The binder covers a surface built around one helix of the target, where acidic side chains lie beside small and hydrophobic ones. A loop and a neighbouring helix extend the nonpolar patch, and an arginine sits close to the acidic groups. The target is an OmpA-like domain-containing protein from Caulobacter, and the binder is an antibody Fv.

Target sequence: MQRRTFIIGTAALSAIPALASAEAGWSPPLIIRFAPGSAEIDRHAVGQLEGFKAAFEARANPRNGDSIRVTGHMDEAERRQNLRDLPQQRADAVVEALADLGMQRGRARARRSLDRLVDVAGPSADNRVVLLSWRVAS

Starting design: VH: QVQLVQSGAEVKKPGSSVKVSCKASGYTSTNYRISWVRQAPGQGLEWIGGISVLLDKTNYNAKFQGRVTITVDKSTTTAYMELSSLRSEDTAVYFCARKDYGTPAGASSVWGQGTTVTVSS VL: DIQMTQSPSSLSASVGDRVTITCKASQSISNYLAWYQQKPGKAPKFLIYAASNRASGVPDRFSGSGSGTDFTLTISSLQPEDFATYFCQQYNTPPYTFGQGTKLEIK

Modelled complex:
Amino acid sequence: MQRRTFIIGTAALSAIPALASAEAGWSPPLIIRFAPGSAEIDRHAVGQLEGFKAAFEARANPRNGDSIRVTGHMDEAERRQNLRDLPQQRADAVVEALADLGMQRGRARARRSLDRLVDVAGPSADNRVVLLSWRVAS
Amino acid sequence: QVQLVQSGAEVKKPGSSVKVSCKASGYTSTNYRISWVRQAPGQGLEWIGGISVLLDKTNYNAKFQGRVTITVDKSTTTAYMELSSLRSEDTAVYFCARKDYGTPAGASSVWGQGTTVTVSS
Amino acid sequence: DIQMTQSPSSLSASVGDRVTITCKASQSISNYLAWYQQKPGKAPKFLIYAASNRASGVPDRFSGSGSGTDFTLTISSLQPEDFATYFCQQYNTPPYTFGQGTKLEIK
């Protein structure tokens, strides 16, 4: 059960967590989730990436060099297993998938973060993620 | 660890087709792509195209003008490249290469041993 | 198509030498450049990805650098097994083109 303190209604809504935490000049982040210890992209993630690519192409100007920031993360259980390459592997897998969907790789910047997104000392699906956001260059 | 084994050498006449196979052994993830690259005698490497098995999407070098078809049979873990309307300039060694999306080496790839295709009358 | 131009086309060197091979893209490819080693009659062997990262099992004497359009492969102390042809490949934009190759021969 999610530990969020405020839930309105009985609908089983997908709460897209923290898209409102966008930085100035960046789109709200898309969140791609991963299984423990894995950088494999599942079928749900493919659909999310297709939607993100379509939104980027509709709202950004790719010809003006708009860029996508792709940041990989891991949970604390993975950190304790010394899977330090996993955040980068996750980010790289997402960029590769976007490229295979027809996006130029140079539009995206894959990077890793070792900072956890939620303060959980063990396994956490909310920390096993890649965040994607795009910026409009003028 | 994945190994890629390609089908044997072929001698073909102009105007015919060739279908080269590339069978993976070992690891069976679906999070991968297969690329096809050729090398004419004494020449450099040329990217032909590829297929993302994850996305079920192909991408081809326009140079091959609809003459190439790349497929994968997931049940046998075998990729195929078919090149039609063969010309003498298609004489080359044809390589398959596999890249898995989440591998530690990022862009790391495993290559098949190559398949020599000779097109002559 | 993005053209990849390697320099030099061939190079003679001795064991122990420091060797530098360059690769120039006709337009920016960010850091999406790979390096390969190929020996006669063999498939290419993957050396470097993302311009500067060594593939698994590649010795520390191989290093890559560059971003944008200008890239360099360096072999810091040449070994007998390093005599081969080297190719760069851009993977920023399809078609994923290769350089013409640099043949490294023993002097």

Every structure and binding outcome here comes from computation, and none from experiment. Binder residues carry H: for the heavy chain or L: for the light chain, while target residues have no prefix. Numbering runs sequentially along each chain and follows no antibody scheme.

At the start, H:Tyr101 lies against Glu96 and Ala97 and hydrogen-bonds to Asp100, while H:Arg33 forms salt bridges with Glu96 and Asp100. H:Leu54 and H:Leu55 cover the nonpolar patch, and the light chain gathers around Arg105. Each candidate is made from the best design so far, called the template, and compared with it.

## Candidate 1: H:K99R

What happens when arginine replaces lysine at the base of CDR-H3?

Result: The change is expected to hurt. H:Lys99 only grazes Glu96, and with arginine the complex cannot be modelled reliably. The charge is the same, so the larger guanidinium group may be hard to accommodate here.

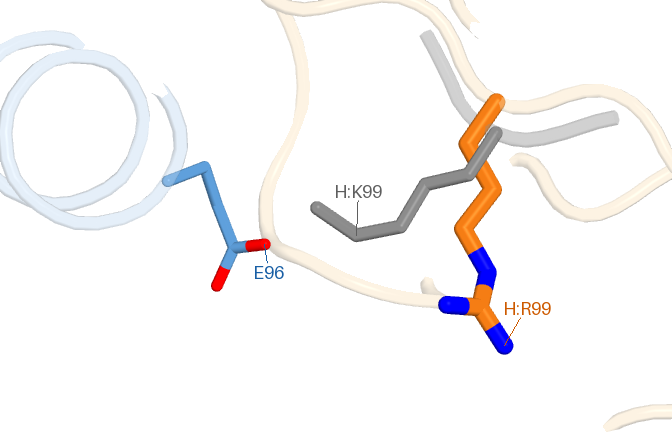
H:K99R is shown near target Glu96, with the old side chain in gray, the new one in orange and the target in blue. Here and below, any dashes link polar atoms that lie close in one sampled model; some don't hold up in repeat predictions, and the text doesn't count them.

## Candidate 2: H:K57H/H:Y101F

How does a histidine in CDR-H2 fare together with a phenylalanine in CDR-H3?

Result: This pair is expected to hurt. In the template, H:Lys57 rests on Leu101 and H:Tyr101 hydrogen-bonds to Asp100. Phenylalanine keeps the ring but lacks the hydroxyl for that bond, which is a plausible cost. The candidate's placement is uncertain, however, and either change could be responsible.

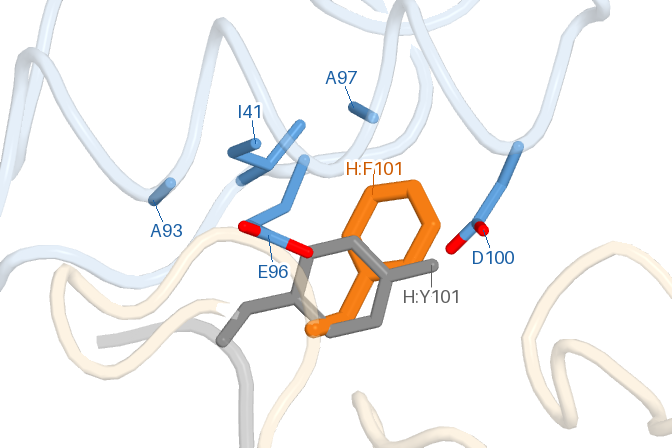
H:Y101F, overlaid on the template's pose, appears with target Ile41, Ala93, Glu96, Ala97 and Asp100.

## Candidate 3: H:Y101L

Can leucine stand in for the CDR-H3 tyrosine?

Result: Leucine is expected to hurt. No dependable pose emerges, so the explanation rests on the old contacts. Leucine is hydrophobic, but it offers neither a flat ring to lay over Glu96 and Ala97 nor a hydroxyl for Asp100, and the site probably prefers both.

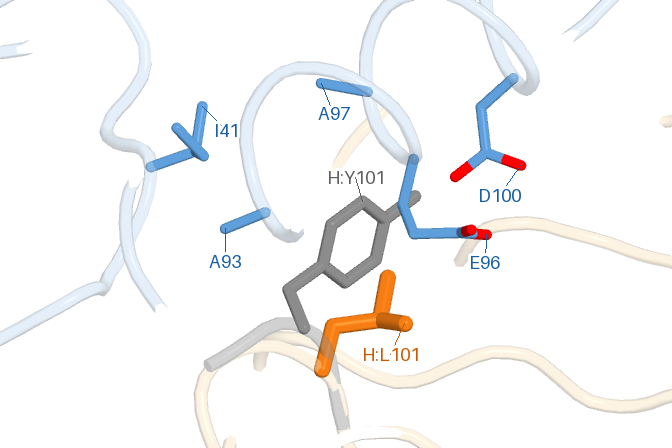
H:Y101L is shown among target Ile41, Ala93, Glu96, Ala97 and Asp100.

## Candidate 4: H:N31Y/H:K99R

What if a tyrosine in CDR-H1 accompanies the CDR-H3 arginine?

Result: Together they are expected to hurt. H:Asn31 normally leans on Glu40 and hydrogen-bonds to the Ile41 backbone, and the new contacts cannot be assigned with confidence. Since H:K99R is unfavorable alone, this says little about the tyrosine.

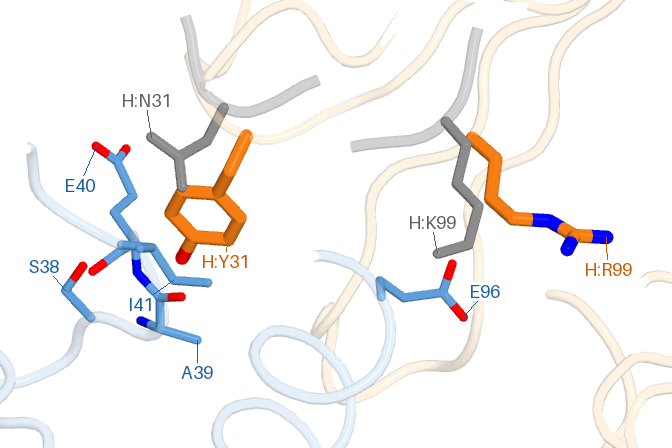
H:N31Y/H:K99R is laid onto the template's pose beside target Ser38, Ala39, Glu40, Ile41 and Glu96.

## Candidate 5: H:N31Q/H:K57T

What comes of a longer amide in CDR-H1 and a shorter, neutral side chain in CDR-H2?

Result: The combination is expected to help, and it becomes the template. H:Gln31 keeps the Glu40 contact and the bond to the Ile41 backbone, and now also nestles against Ile41. H:Thr57 trades lysine's contact with Leu101 for a hydrogen bond to the Asp100 backbone. Glutamine's extra reach and threonine's hydroxyl could each contribute, but their effects cannot be separated.

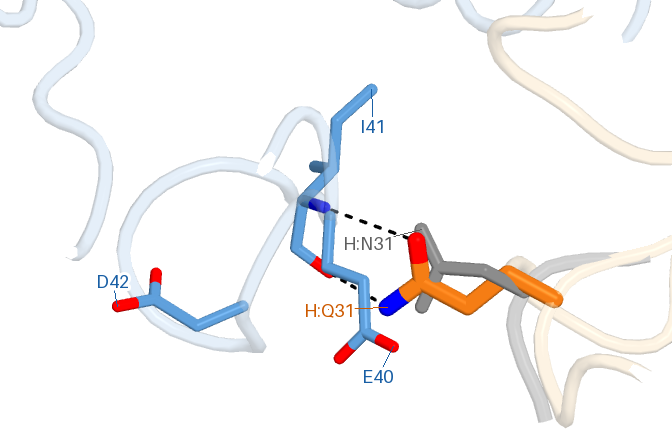
H:N31Q appears next to target Glu40, Ile41 and Asp42.

## Candidate 6: L:Y32N/L:Y91W

How does the design respond when a CDR-L1 tyrosine shrinks and a CDR-L3 tyrosine grows?

Result: These changes are expected to help, and both are carried forward. L:Asn32 still lies against Arg105, but gives up the tyrosine's contact with Gly106 and its bonds to the backbone of Arg105 and Ala108. L:Trp91 keeps a main-chain bond to Arg105 without the former packing.

Elsewhere, H:Lys99 gains a salt bridge with Glu96, while H:Leu55 leaves Ala97 and L:Thr93 leaves Gln104. With so much lost, the contacts do not readily explain the gain.

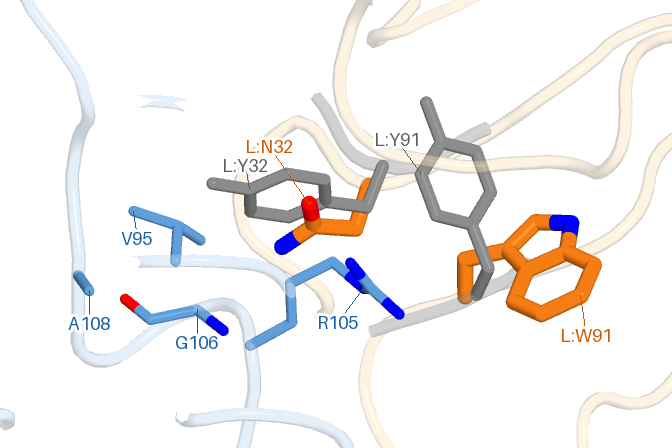
L:Y32N/L:Y91W is shown with target Val95, Arg105, Gly106 and Ala108.

## Candidate 7: H:K99S

What does a small, neutral serine do at the base of CDR-H3?

Result: Serine is expected to help and joins the template. The salt bridge to Glu96 disappears, and H:Ser99 makes no lasting contact with the target. Further along the loop, though, H:Tyr101 settles against Asp100, H:Pro104 meets Asp92, and the H:Ala105 backbone bonds to Glu96.

A small residue may let the loop sit closer to the helix, which would also fit arginine's poor showing. A salt bridge can be worth less than the contacts that form in its absence.

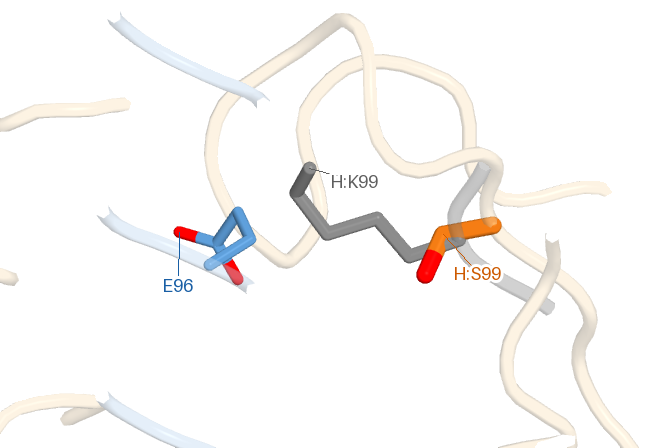
H:K99S is shown with target Glu96.

## Candidate 8: H:P104S

What follows when serine replaces the proline in the middle of CDR-H3?

Result: The change is expected to help, so the template takes it on. Proline's contact with Asp92 goes, and serine merely brushes Glu96. Its neighbours gain main-chain hydrogen bonds, H:Gly102 and H:Gly106 to Glu96 and H:Ala105 to Arg105. Meanwhile H:Tyr101 stops packing against Asp100, and L:Tyr96 loses its bond to Arg105.

Proline restricts backbone geometry, so removing it plausibly lets the loop turn its amide groups toward the Glu96 carboxylate.

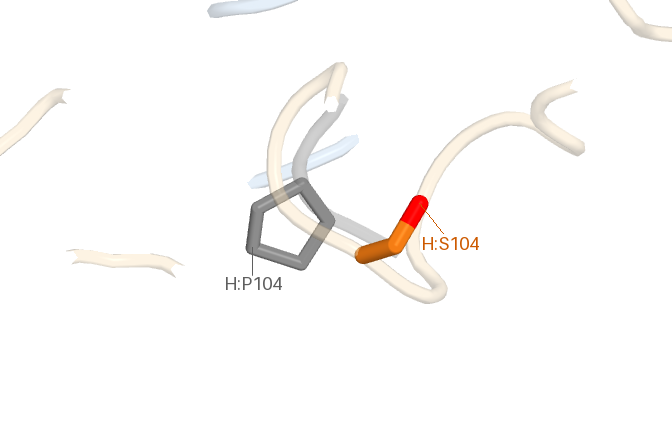
H:P104S is shown with the old binder laid onto the new pose and no target residue near enough to draw.

## Candidate 9: H:L55D/L:N92Q

What is the effect of an aspartate in CDR-H2 combined with a glutamine in CDR-L3?

Result: The pair is expected to hurt badly. In the template, H:Leu55 sits against Val46, Asp100 and Leu101, and L:Asn92 bonds to the backbone of Arg105 and Gly106. The candidate has no trustworthy pose. A carboxylate among nonpolar groups and beside Asp100 is probably costly, although the glutamine may share the blame.

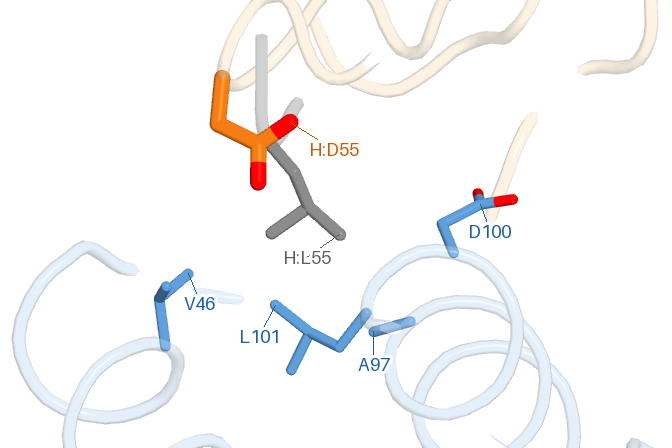
H:L55D, overlaid on the template's pose, appears with target Val46, Ala97, Asp100 and Leu101.

## Candidate 10: H:A105G

Does it matter if this CDR-H3 alanine loses its methyl group?

Result: Little difference is expected, and the template keeps alanine. Glycine makes the same main-chain bonds to Glu96 and Arg105, suggesting that the backbone does the work here.

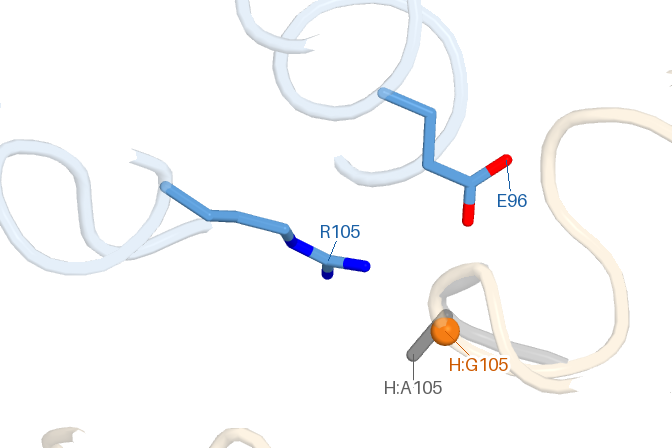
H:A105G is shown with target Glu96 and Arg105.

## Candidate 11: H:Y101G/H:A105P

How does CDR-H3 fare with one position made more flexible and another more rigid?

Result: This is expected to hurt a great deal. H:Gly101 makes a backbone bond with Ala93, but the ring's cover of Ala93, Glu96 and Ala97 is gone, as is its bond to Asp100. H:Pro105, which has no amide hydrogen, touches Asp92 and Glu96 in place of bonding to Glu96 and Arg105.

H:Gly102 also releases Glu96, and H:Gln31 shifts from Glu40 and Ile41 to Ala93. New bonds from H:Ser52 to Asp100 and L:Tyr96 to Arg105 apparently cannot compensate. Either change could account for much of the loss.

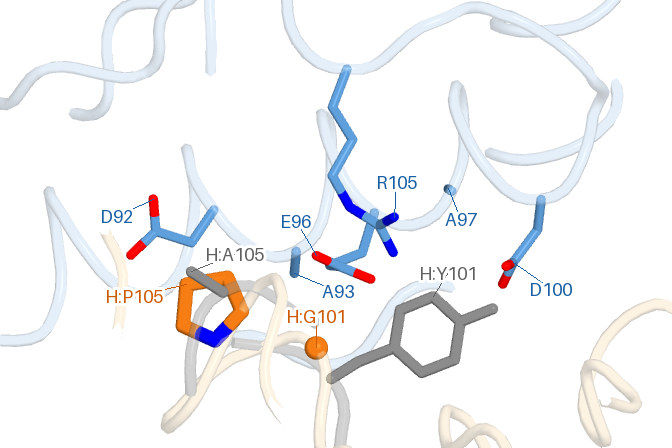
H:Y101G/H:A105P appears with target Asp92, Ala93, Glu96, Ala97, Asp100 and Arg105.

## Candidate 12: H:L54N/L:N32D

What happens with a polar amide in CDR-H2 and an acid in CDR-L1?

Result: The two together are expected to hurt. H:Asn54 loses leucine's hold on Ile41, and L:Asp32 touches Arg105 as asparagine does, without forming a salt bridge. New hydrogen bonds appear, including H:Thr30 to Glu40, but H:Gln31 no longer packs against Ile41, H:Leu55 leaves Asp100, and H:Gly102 loses its bond to Glu96. Uncovering Ile41 is a plausible cause, though neither change is tested alone.

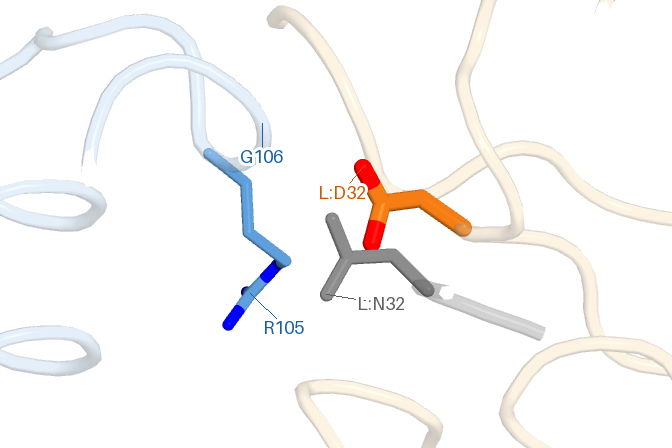
L:N32D is shown beside target Arg105 and Gly106.

## Candidate 13: H:G102D

What does aspartate do in place of the glycine that follows H:Tyr101?

Result: Aspartate is expected to hurt. It reaches Gln89, but the glycine's main-chain bond to Glu96 is lost, along with those from H:Ala105 to Glu96 and Arg105. Despite new bonds elsewhere to the backbone of Ala39 and Ala93, added bulk or negative charge near the acidic helix seems to unsettle the loop.

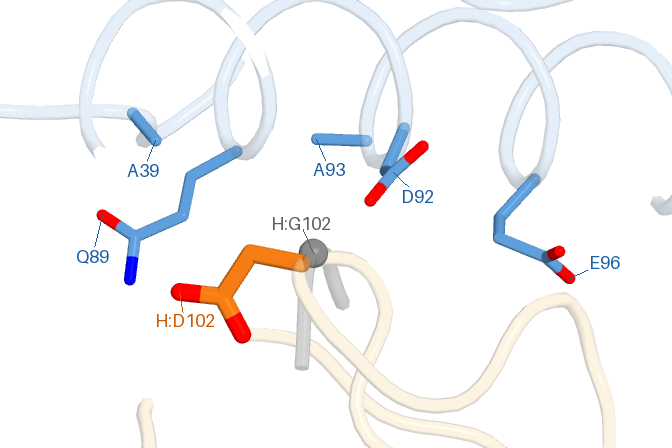
H:G102D appears among target Ala39, Gln89, Asp92, Ala93 and Glu96.

## Candidate 14: H:Y101H

How does a smaller, more polar ring compare with the CDR-H3 tyrosine?

Result: Histidine is expected to hurt severely. It still touches Glu96 and bonds to Asp100, but no longer covers Ala93 and Ala97. H:Ser52 gains a bond to Asp100 and H:Leu54 reaches Val46, without rescuing the design. This single change suggests that the hydrogen bond is insufficient without tyrosine's broad contact over the alanines.

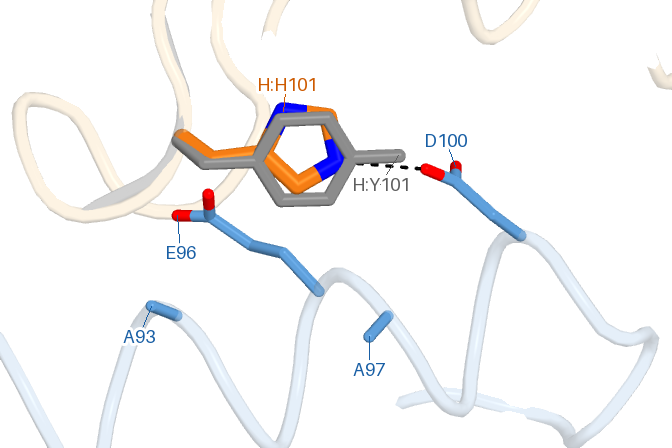
H:Y101H is shown with target Ala93, Glu96, Ala97 and Asp100.

## Candidate 15: H:T103H

What if histidine replaces the CDR-H3 threonine instead?

Result: The change is expected to be roughly neutral, and threonine stays. H:Thr103 only skims Glu96, and histidine makes similarly faint contact with Gln89 and Glu96. Neither side chain appears to contribute much.

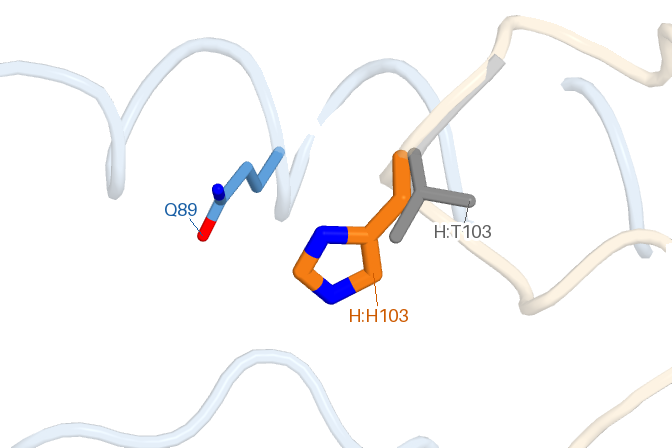
H:T103H is shown near target Gln89.

## Candidate 16: H:Y101F/H:G106D

How does phenylalanine fare when paired with an aspartate later in CDR-H3?

Result: This combination is expected to hurt substantially. H:Phe101 stays on Glu96 and Ala97 but loses Ala93 and the bond to Asp100. H:Asp106 gains a salt bridge with Arg105, yet puts its charge close to Glu96, where glycine offers a main-chain bond. H:Ala105 also loses its bonds to Glu96 and Arg105. Repulsion, a disturbed loop and the missing hydroxyl may all contribute.

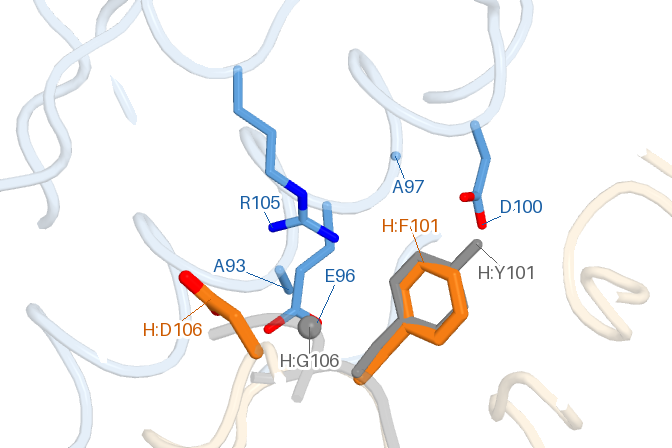
H:Y101F/H:G106D appears with target Ala93, Glu96, Ala97, Asp100 and Arg105.

## The final design

Candidate 8 is the best overall, carrying H:N31Q/H:K57T/H:K99S/H:P104S/L:Y32N/L:Y91W. Its predicted binding is far better than that of the starting design, and its interface is modelled with confidence.

Final sequence: VH: QVQLVQSGAEVKKPGSSVKVSCKASGYTSTQYRISWVRQAPGQGLEWIGGISVLLDTTNYNAKFQGRVTITVDKSTTTAYMELSSLRSEDTAVYFCARSDYGTSAGASSVWGQGTTVTVSS VL: DIQMTQSPSSLSASVGDRVTITCKASQSISNNLAWYQQKPGKAPKFLIYAASNRASGVPDRFSGSGSGTDFTLTISSLQPEDFATYFCQQWNTPPYTFGQGTKLEIK

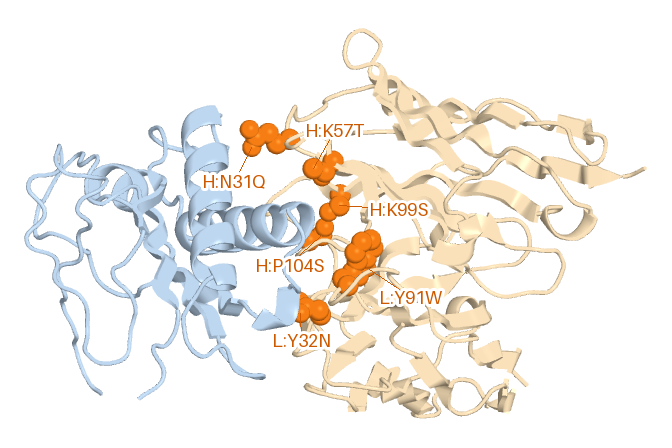
The whole final complex is shown with the target in pale blue, the binder in pale orange and the side chains that differ from the start as orange spheres.

## What this target wants from a binder

On the central helix, the predictions favor tyrosine at H:101, with its ring over Ala93, Glu96 and Ala97 and its hydroxyl at Asp100. Every candidate that replaces it fares worse. H:Arg33 supplies positive charge for Glu96 and Asp100, and H:Ser52 rests on Asp100, though neither is varied.

Around Glu96, they favor a CDR-H3 that binds through its backbone at H:Gly102, H:Ala105 and H:Gly106, supported by serines at H:99 and H:104. Glycine is tolerated at H:105, as is histidine at H:103.

On the flanks, the favored design has leucines at H:54 and H:55 for Ile41, Val46 and Leu101, and glutamine at H:31 for Glu40 and Ile41. L:Asn32, L:Trp91 and L:Asn92 hold the Arg105 region, largely through bonds involving backbone atoms. These preferences are less certain because they come from paired changes.

The predictions argue against long basic side chains at H:99, proline at H:104 and probably H:105, and polar replacements for the leucines. They also discourage added acids near this already acidic surface: every candidate that introduces aspartate is expected to hurt, even when it pairs with Arg105.